A methionine on a loop, its flexible, nonpolar side chain close to a proline and a histidine, is the most distinctive residue of this site on the target, a winged helix-turn-helix domain-containing protein. An 86-residue minibinder meets the site with its strands. All structures and binding effects here are model predictions, and experiments might show something different.

Target sequence: MNQKQTQCKQIVDYIRNKGCITSLEAYQNLKVTQLAARITDLEGRGFVFAKPRMKAGGRGKPVTHYSIVKNGAEV

Starting binder sequence: SLYPLHGMTARVRPEAPGRTVEEFRLPRGIRMDLFIVEFDGEYSAVAFFVSASGRKRAKQIPAENLSVEEIRDAALAAFREFVERQ

A model of the two together, with the target as the first chain:
């Protein structure tokens, strides 16, 4: 399994455990620096995501939060 | 005494073919965004909740064999619980 496939699996597992993921969480907790690219890879496998923009921690600029609406192909 | 959803406003926003967001707003920044996806005649849904303090939750909403109205009712019940726990 290549690095991108491993990262996609980590992201799906994280969302299933925590409910959603942001780029900061992906970096801090999974060491994934290109979350949006991995989400695109997962969409290519049939995953559908909700992508609301919300302030993290109640202040600052809104950031995208990703959650799974529909599962795609297993990796 | 509980008045969990008093003053709520709602808006339905089409996002794309087969994808809609139903936006529910309460005072003080409390909200739910309900994402509904239709594919092959089946629905899937997830709700995002935000509290007055900015605390966030995402919850899968059971959608098998439910109408959009039934999905919304389930999401609103979950939203009431979320608001009441704040």
């Amino acid at each position: 399994m290549n690095q991108k496939q491993t990262q996609c699996k980590q992201i799906v597992d994280y969302i299933r455990n925590k409910g959603c993921i942001t780029s900061l969480e992906a970096y801090q907790n999974l060491k994934v620096t290109q979350l949006a690219a991995r989400i695109t890879d997962l969409e290519g496998r049939g995953f559908v995501f909700a992508k609301p923009r919300m302030k993290a921690g109640g202040r600052g600029k809104p950031v995208t939060h990703y959650s799974i609406v529909k599962n795609g192909a297993e990796v | 005494s509980l008045y969990p959803l008093h003053g709520m406003t709602a808006r339905v926003r089409p996002e794309a073919p087969g994808r809609t967001v139903e936006e529910f707003r309460l005072p003080r920044g409390i909200r739910m965004d309900l994402f509904i996806v239709e594919f092959d005649g089946e629905y899937s849904a997830v709700a995002f909740f935000v509290s007055a303090s900015g605390r966030k939750r995402a919850k899968q909403i059971p959608a098998e064999n439910l109408s959009v109205e039934e999905i919304r009712d389930a999401a609103l019940a979950a939203f009431r619980e979320f608001v009441e726990r704040q």

Each variant is made from, and compared with, the best design so far, called the working design.

## K56Q and A58W

Problem: On binder strand 5, K56 lies against target M54 and H65 and hydrogen-bonds to the latter, while A58 touches target G19. What do K56Q and A58W do together?

Solution: The variant is expected to be a weaker binder and is set aside. It has no reliable placement on the target. Tryptophan may be too bulky beside G19, but the two effects cannot be separated.

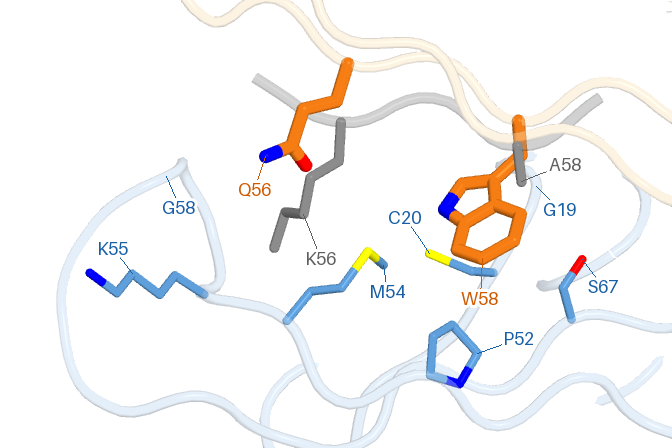
A58W and K56Q near target G19, C20 and M54, with old side chains gray, new ones orange and target residues blue. Here and below, any dashes link polar atoms that lie close in one sampled model; the text counts only contacts that most of the models share.

## F39W and Q60I

Problem: Binder F39, on strand 3, rests on target K70, and binder Q60, on strand 5, hydrogen-bonds to the backbone of target I68. How does F39W with Q60I fare?

Solution: It comes out behind in the prediction, so the starting design stays. No dependable bound arrangement emerges. The larger ring or the loss of a polar side chain could be responsible.

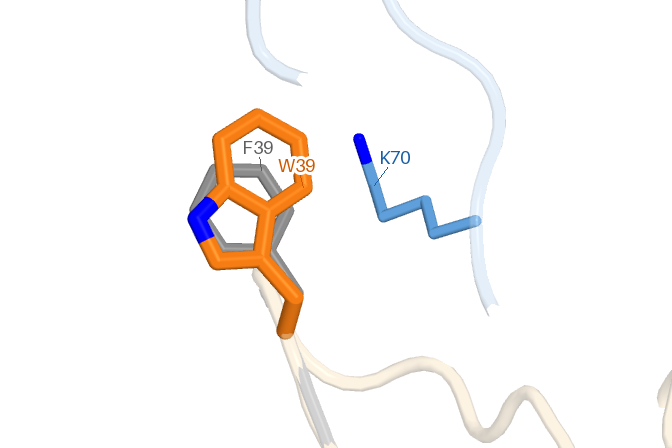
F39W beside target K70, with the variant laid onto the earlier design's pose.

## D33E

Problem: Binder D33, on strand 3, makes no consistent contact with the target. Does lengthening it through D33E matter?

Solution: The substitution is predicted to be tolerated, without benefit, and is not kept. E33 grazes target P52, while binder K56 moves its hydrogen bond from target H65 to the backbone of target K55. A longer acid probably offers little to a nonpolar proline.

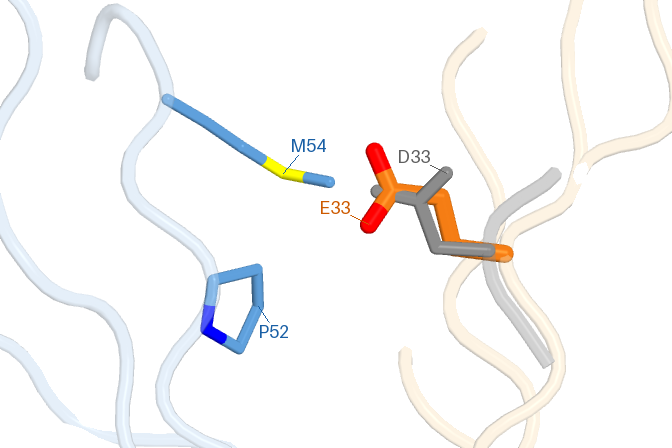
D33E near target P52 and M54.

## D33Q and F39R

Problem: Binder D33 has no regular partner on the target, and binder F39 leans on target K70. What follows from combining D33Q and F39R?

Solution: The predicted effect is positive, and both enter the working design. Q33 brushes target P52 and M54, and R39 just reaches target V48. Binder V46 gains contact with target S67 and binder F48 with target H65, while binder K56 again trades its H65 hydrogen bond for the target K55 backbone. Removing a charge beside nonpolar residues may help, though neither substitution can be credited alone.

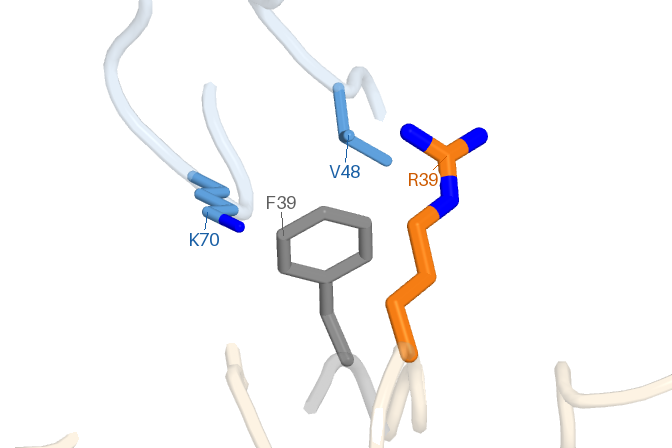
F39R with target V48 and K70.

## F35H

Problem: Binder F35, on strand 3, covers target A50 and P52. What happens with the smaller, more polar ring of F35H?

Solution: This variant is expected to be a stronger binder and becomes the working design. H35 covers the same residues. Binder F48 picks up target A50 but leaves target H65, and binder V46 leaves target S67. Histidine may suit a partly exposed position, but the contacts do not clearly explain the gain.

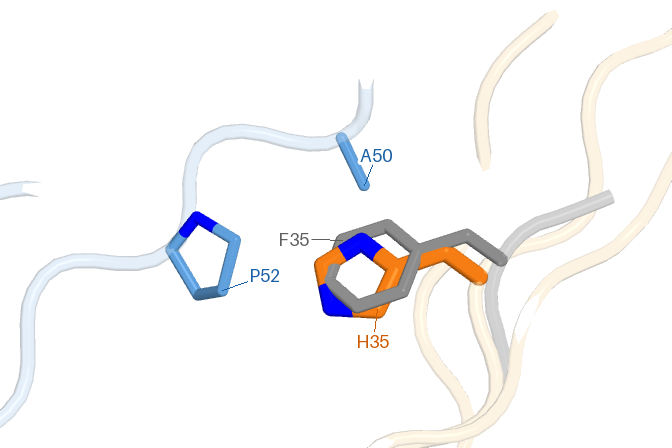
F35H against target A50 and P52.

## Q60R

Problem: Binder Q60 now lies against target I68 and hydrogen-bonds to the backbone of target V69. What does a positive charge, Q60R, do here?

Solution: It is predicted to be severely damaging, and glutamine stays. R60 only skims I68 and V69, without the hydrogen bond, although binder K56 adds contact with target A56. The long, charged side chain probably fits poorly against this stretch of backbone.

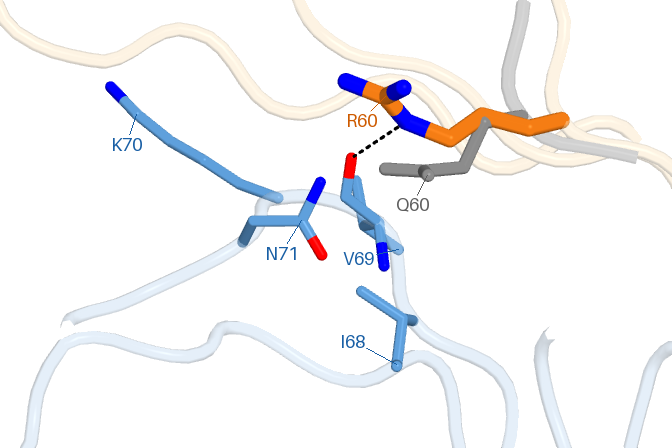
Q60R beside target I68, V69, K70 and N71.

## K56R

Problem: Binder K56 touches target M54 and H65 and hydrogen-bonds to the backbone of target K55 and A56. How does K56R, which keeps the charge, compare?

Solution: The two come out level in the prediction, leaving the working design unchanged. R56 keeps the backbone bonds, touches A56 and H65 and hydrogen-bonds to H65, but gives up M54. The added polar contact may merely offset the lost nonpolar one.

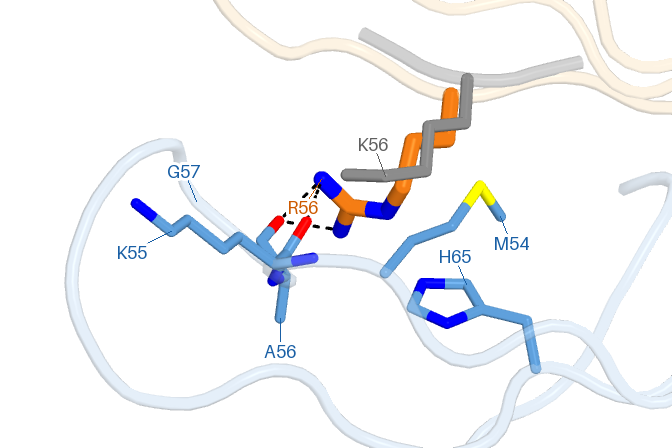
K56R among target M54, K55, A56 and H65.

## K56V

Problem: The same binder lysine contacts target M54 and H65 while bonding to the target's loop backbone. What if K56V makes it short and nonpolar?

Solution: The variant comes out far ahead in the prediction and is carried forward. V56 loses the hydrogen bonds but still meets M54 and H65. Binder Q33 and V50 now settle against M54, and binder F48 regains H65. Valine favors strands, and it probably lets a snug nonpolar cluster close around the methionine with no charge to accommodate.

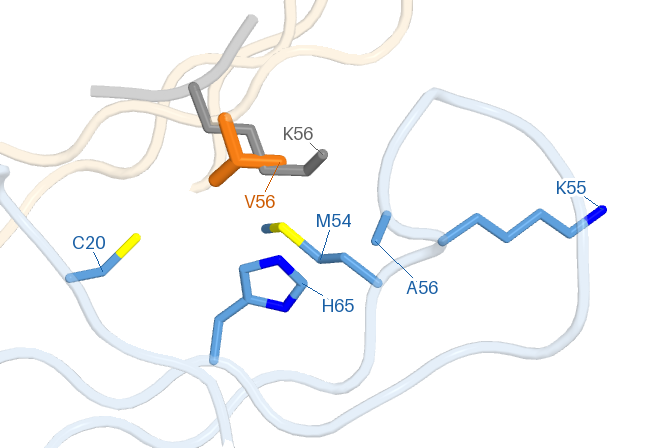
K56V with target C20, M54, K55, A56 and H65.

## Q60N

Problem: Binder Q60 rests on target I68 and hydrogen-bonds to the backbone of both I68 and V69. What is the effect of a shorter amide, Q60N?

Solution: The predicted effect is neutral, and Q60 is retained. N60 keeps the bond to I68, and binder A58 gains contact with target C20. A neutral amide appears adequate even with less reach.

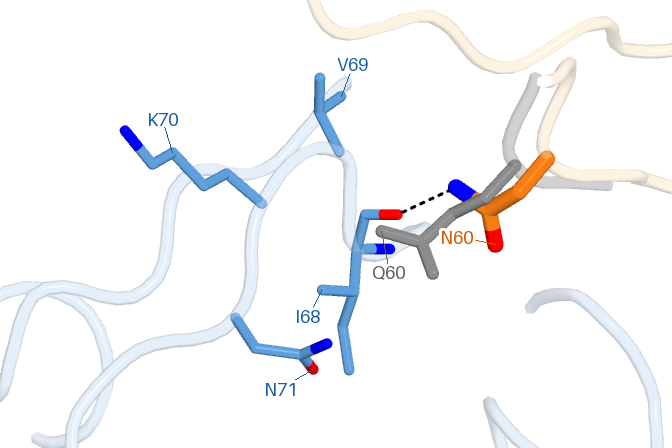
Q60N near target I68 and V69.

## Q60D

Problem: How does Q60D, an acid of about asparagine's size, fare in place of the binder glutamine that bonds to target I68 and V69?

Solution: A much weaker binder is expected, so the variant is dropped. D60 makes only glancing contact with I68. Unlike asparagine, aspartate cannot donate a hydrogen bond, and its charge is probably unfavorable near backbone carbonyl oxygens.

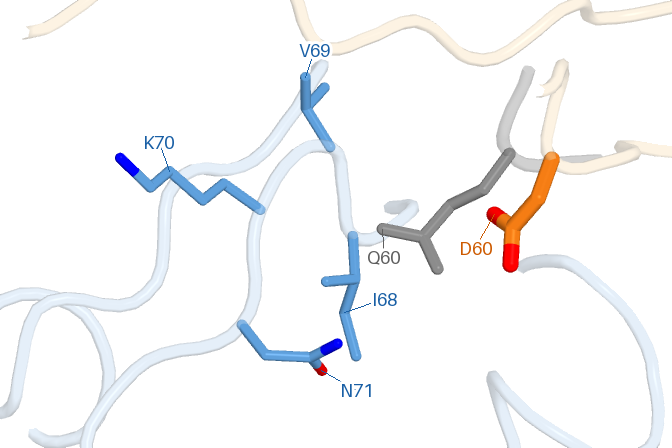
Q60D alongside target I68 and V69.

## V37R and A45I

Problem: Binder V37, on strand 3, nestles against target V48 and V69, while binder A45, on strand 4, scarcely reaches V69. What comes of V37R with A45I?

Solution: The predicted effect is strongly negative, and neither is kept. The binder's position on the target becomes uncertain. Arginine may bring charge into a nonpolar patch, and isoleucine may crowd the binder's own fold. Either could account for the result.

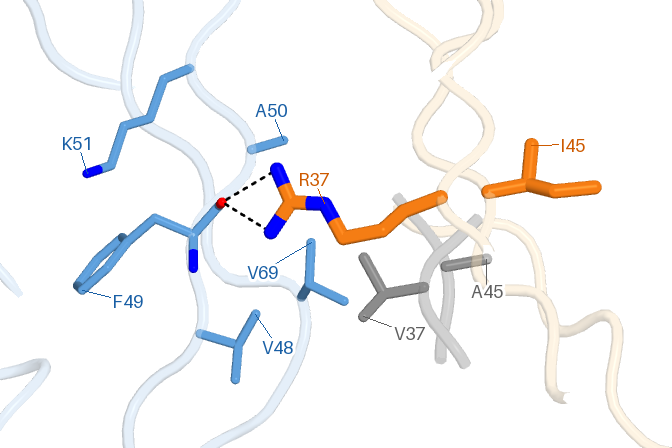
V37R and A45I near target V48, A50 and V69.

## Q33W

Problem: Binder Q33 now sits against target M54. What does a large aromatic ring, Q33W, do there?

Solution: It is predicted to be damaging, and glutamine remains. W33 finds no lasting target contact. Binder F48 loses target H65, binder V50 loses target M54, and binder Q60 loses its bond to target I68. The ring may be too large to settle here, nudging the sheet out of position.

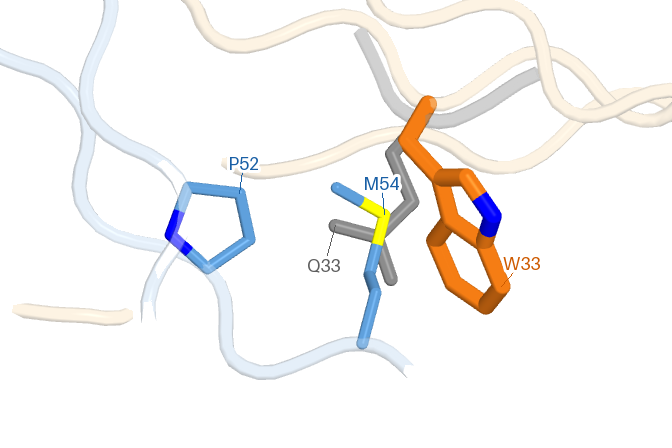
Q33W beside target P52 and M54.

## A58T

Problem: Binder A58 touches G19 in a target loop. Does adding a branch and a hydroxyl through A58T change anything?

Solution: Predicted binding is about the same, so alanine stays. T58 hydrogen-bonds to the G19 backbone and touches target G19 and C20. However, binder Q33 and V50 lose target M54, and binder F48 loses target H65, so gains and losses may cancel.

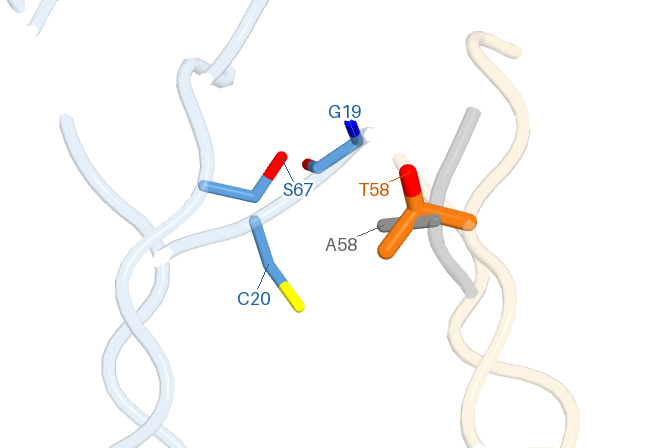
A58T with target G19, C20 and S67.

## R39T and Q60S

Problem: Binder R39 lies on target V48, and binder Q60 bonds to the backbone of target I68 and V69. What happens when R39T and Q60S shorten both?

Solution: The pair is predicted to be tolerated, but brings no gain and is not adopted. T39 grazes target K70, S60 has no persistent target contact, and binder A58 gains target C20. Unless T39 compensates, the hydrogen bonds at position 60 seem dispensable, suggesting that charge is the larger trouble with arginine and aspartate there.

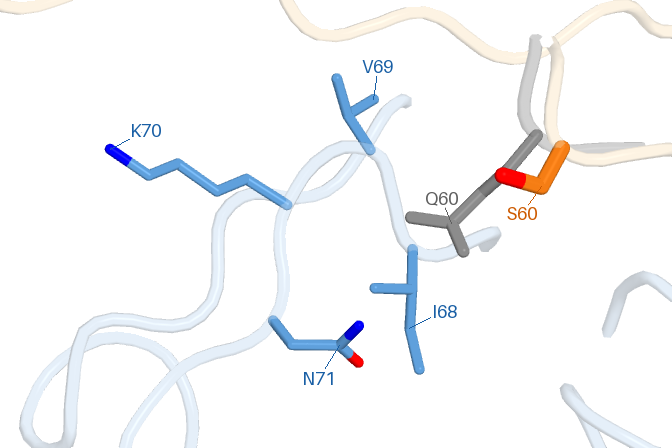
Q60S near target I68, V69, K70 and N71.

## A45M

Problem: Binder A45 has only marginal contact with target V69. How does the longer side chain of A45M fare?

Solution: It comes out far behind in the prediction and is discarded. M45 still hardly meets V69, while binder Q33 and V50 lose target M54 and binder R39 loses target V48. Side chains alternate along a strand, and binder S44 and V46 face the target, so position 45 probably points into the binder, where bulk could distort the sheet.

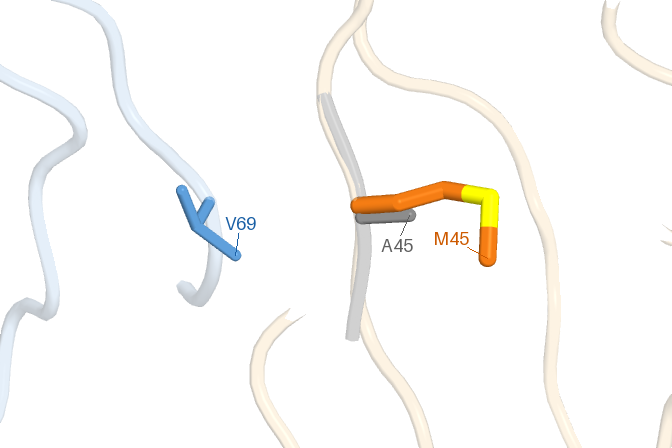
A45M and target V69.

## A58V

Problem: With binder A58 resting on target G19, what does the nonpolar branch of A58V bring?

Solution: The variant is expected to bind about as well, and the working design stands. V58 touches target G19 and C20, but the same contacts with target M54 and H65 disappear as with threonine. A branched residue here seems to trade contact in one place for contact in another.

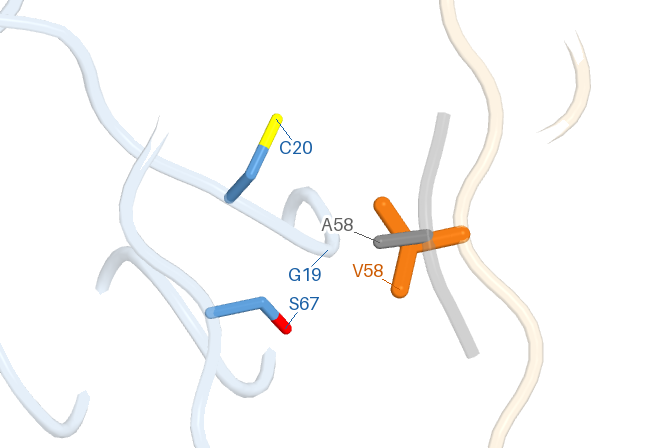
A58V beside target G19, C20 and S67.

## What the target wants from a binder

The best design overall carries D33Q, F35H, F39R and K56V, and is expected to be a far stronger binder than the starting design.

Final binder sequence: SLYPLHGMTARVRPEAPGRTVEEFRLPRGIRMQLHIVERDGEYSAVAFFVSASGRVRAKQIPAENLSVEEIRDAALAAFREFVERQ

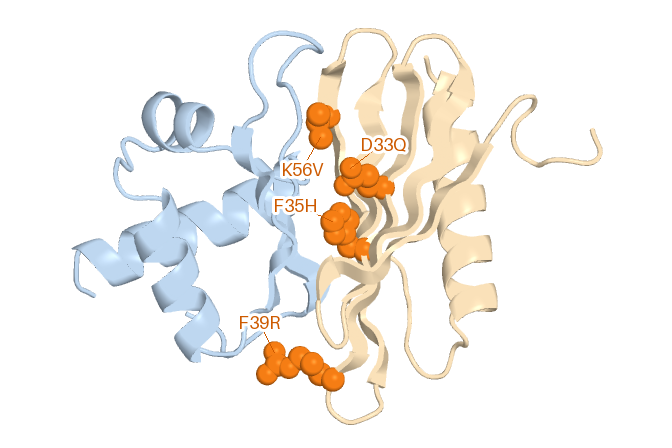
The final complex, with the target pale blue, the binder pale orange and side chains that differ from the start as orange spheres.

The predictions favor a sheet that lays compact, mostly nonpolar side chains over two neighboring patches. Around target M54 and H65, binder F48, V50 and V56 form a cluster, with neutral Q33 alongside. Valine at position 56 is much preferred to lysine, whereas arginine's extra hydrogen bonding brings no gain. At target V48 and V69, binder V37, R39, S44 and V46 supply the packing. Between the patches, histidine is preferred to phenylalanine at binder position 35, over target A50 and P52.

Hydrogen bonds to the target backbone complete the modelled interface: binder R19 to target F49, the backbone of binder G54 to target G57, and binder Q60 to target I68 and V69. The predictions favor an uncharged polar residue at binder position 60, a small one such as alanine, threonine or valine at 58, and alanine at 45. They disfavor either charge at 60, tryptophan at 33 and bulk at 45. Arginine at 37 and tryptophan at 39 or 58 are also suspect, although each appears only alongside another substitution.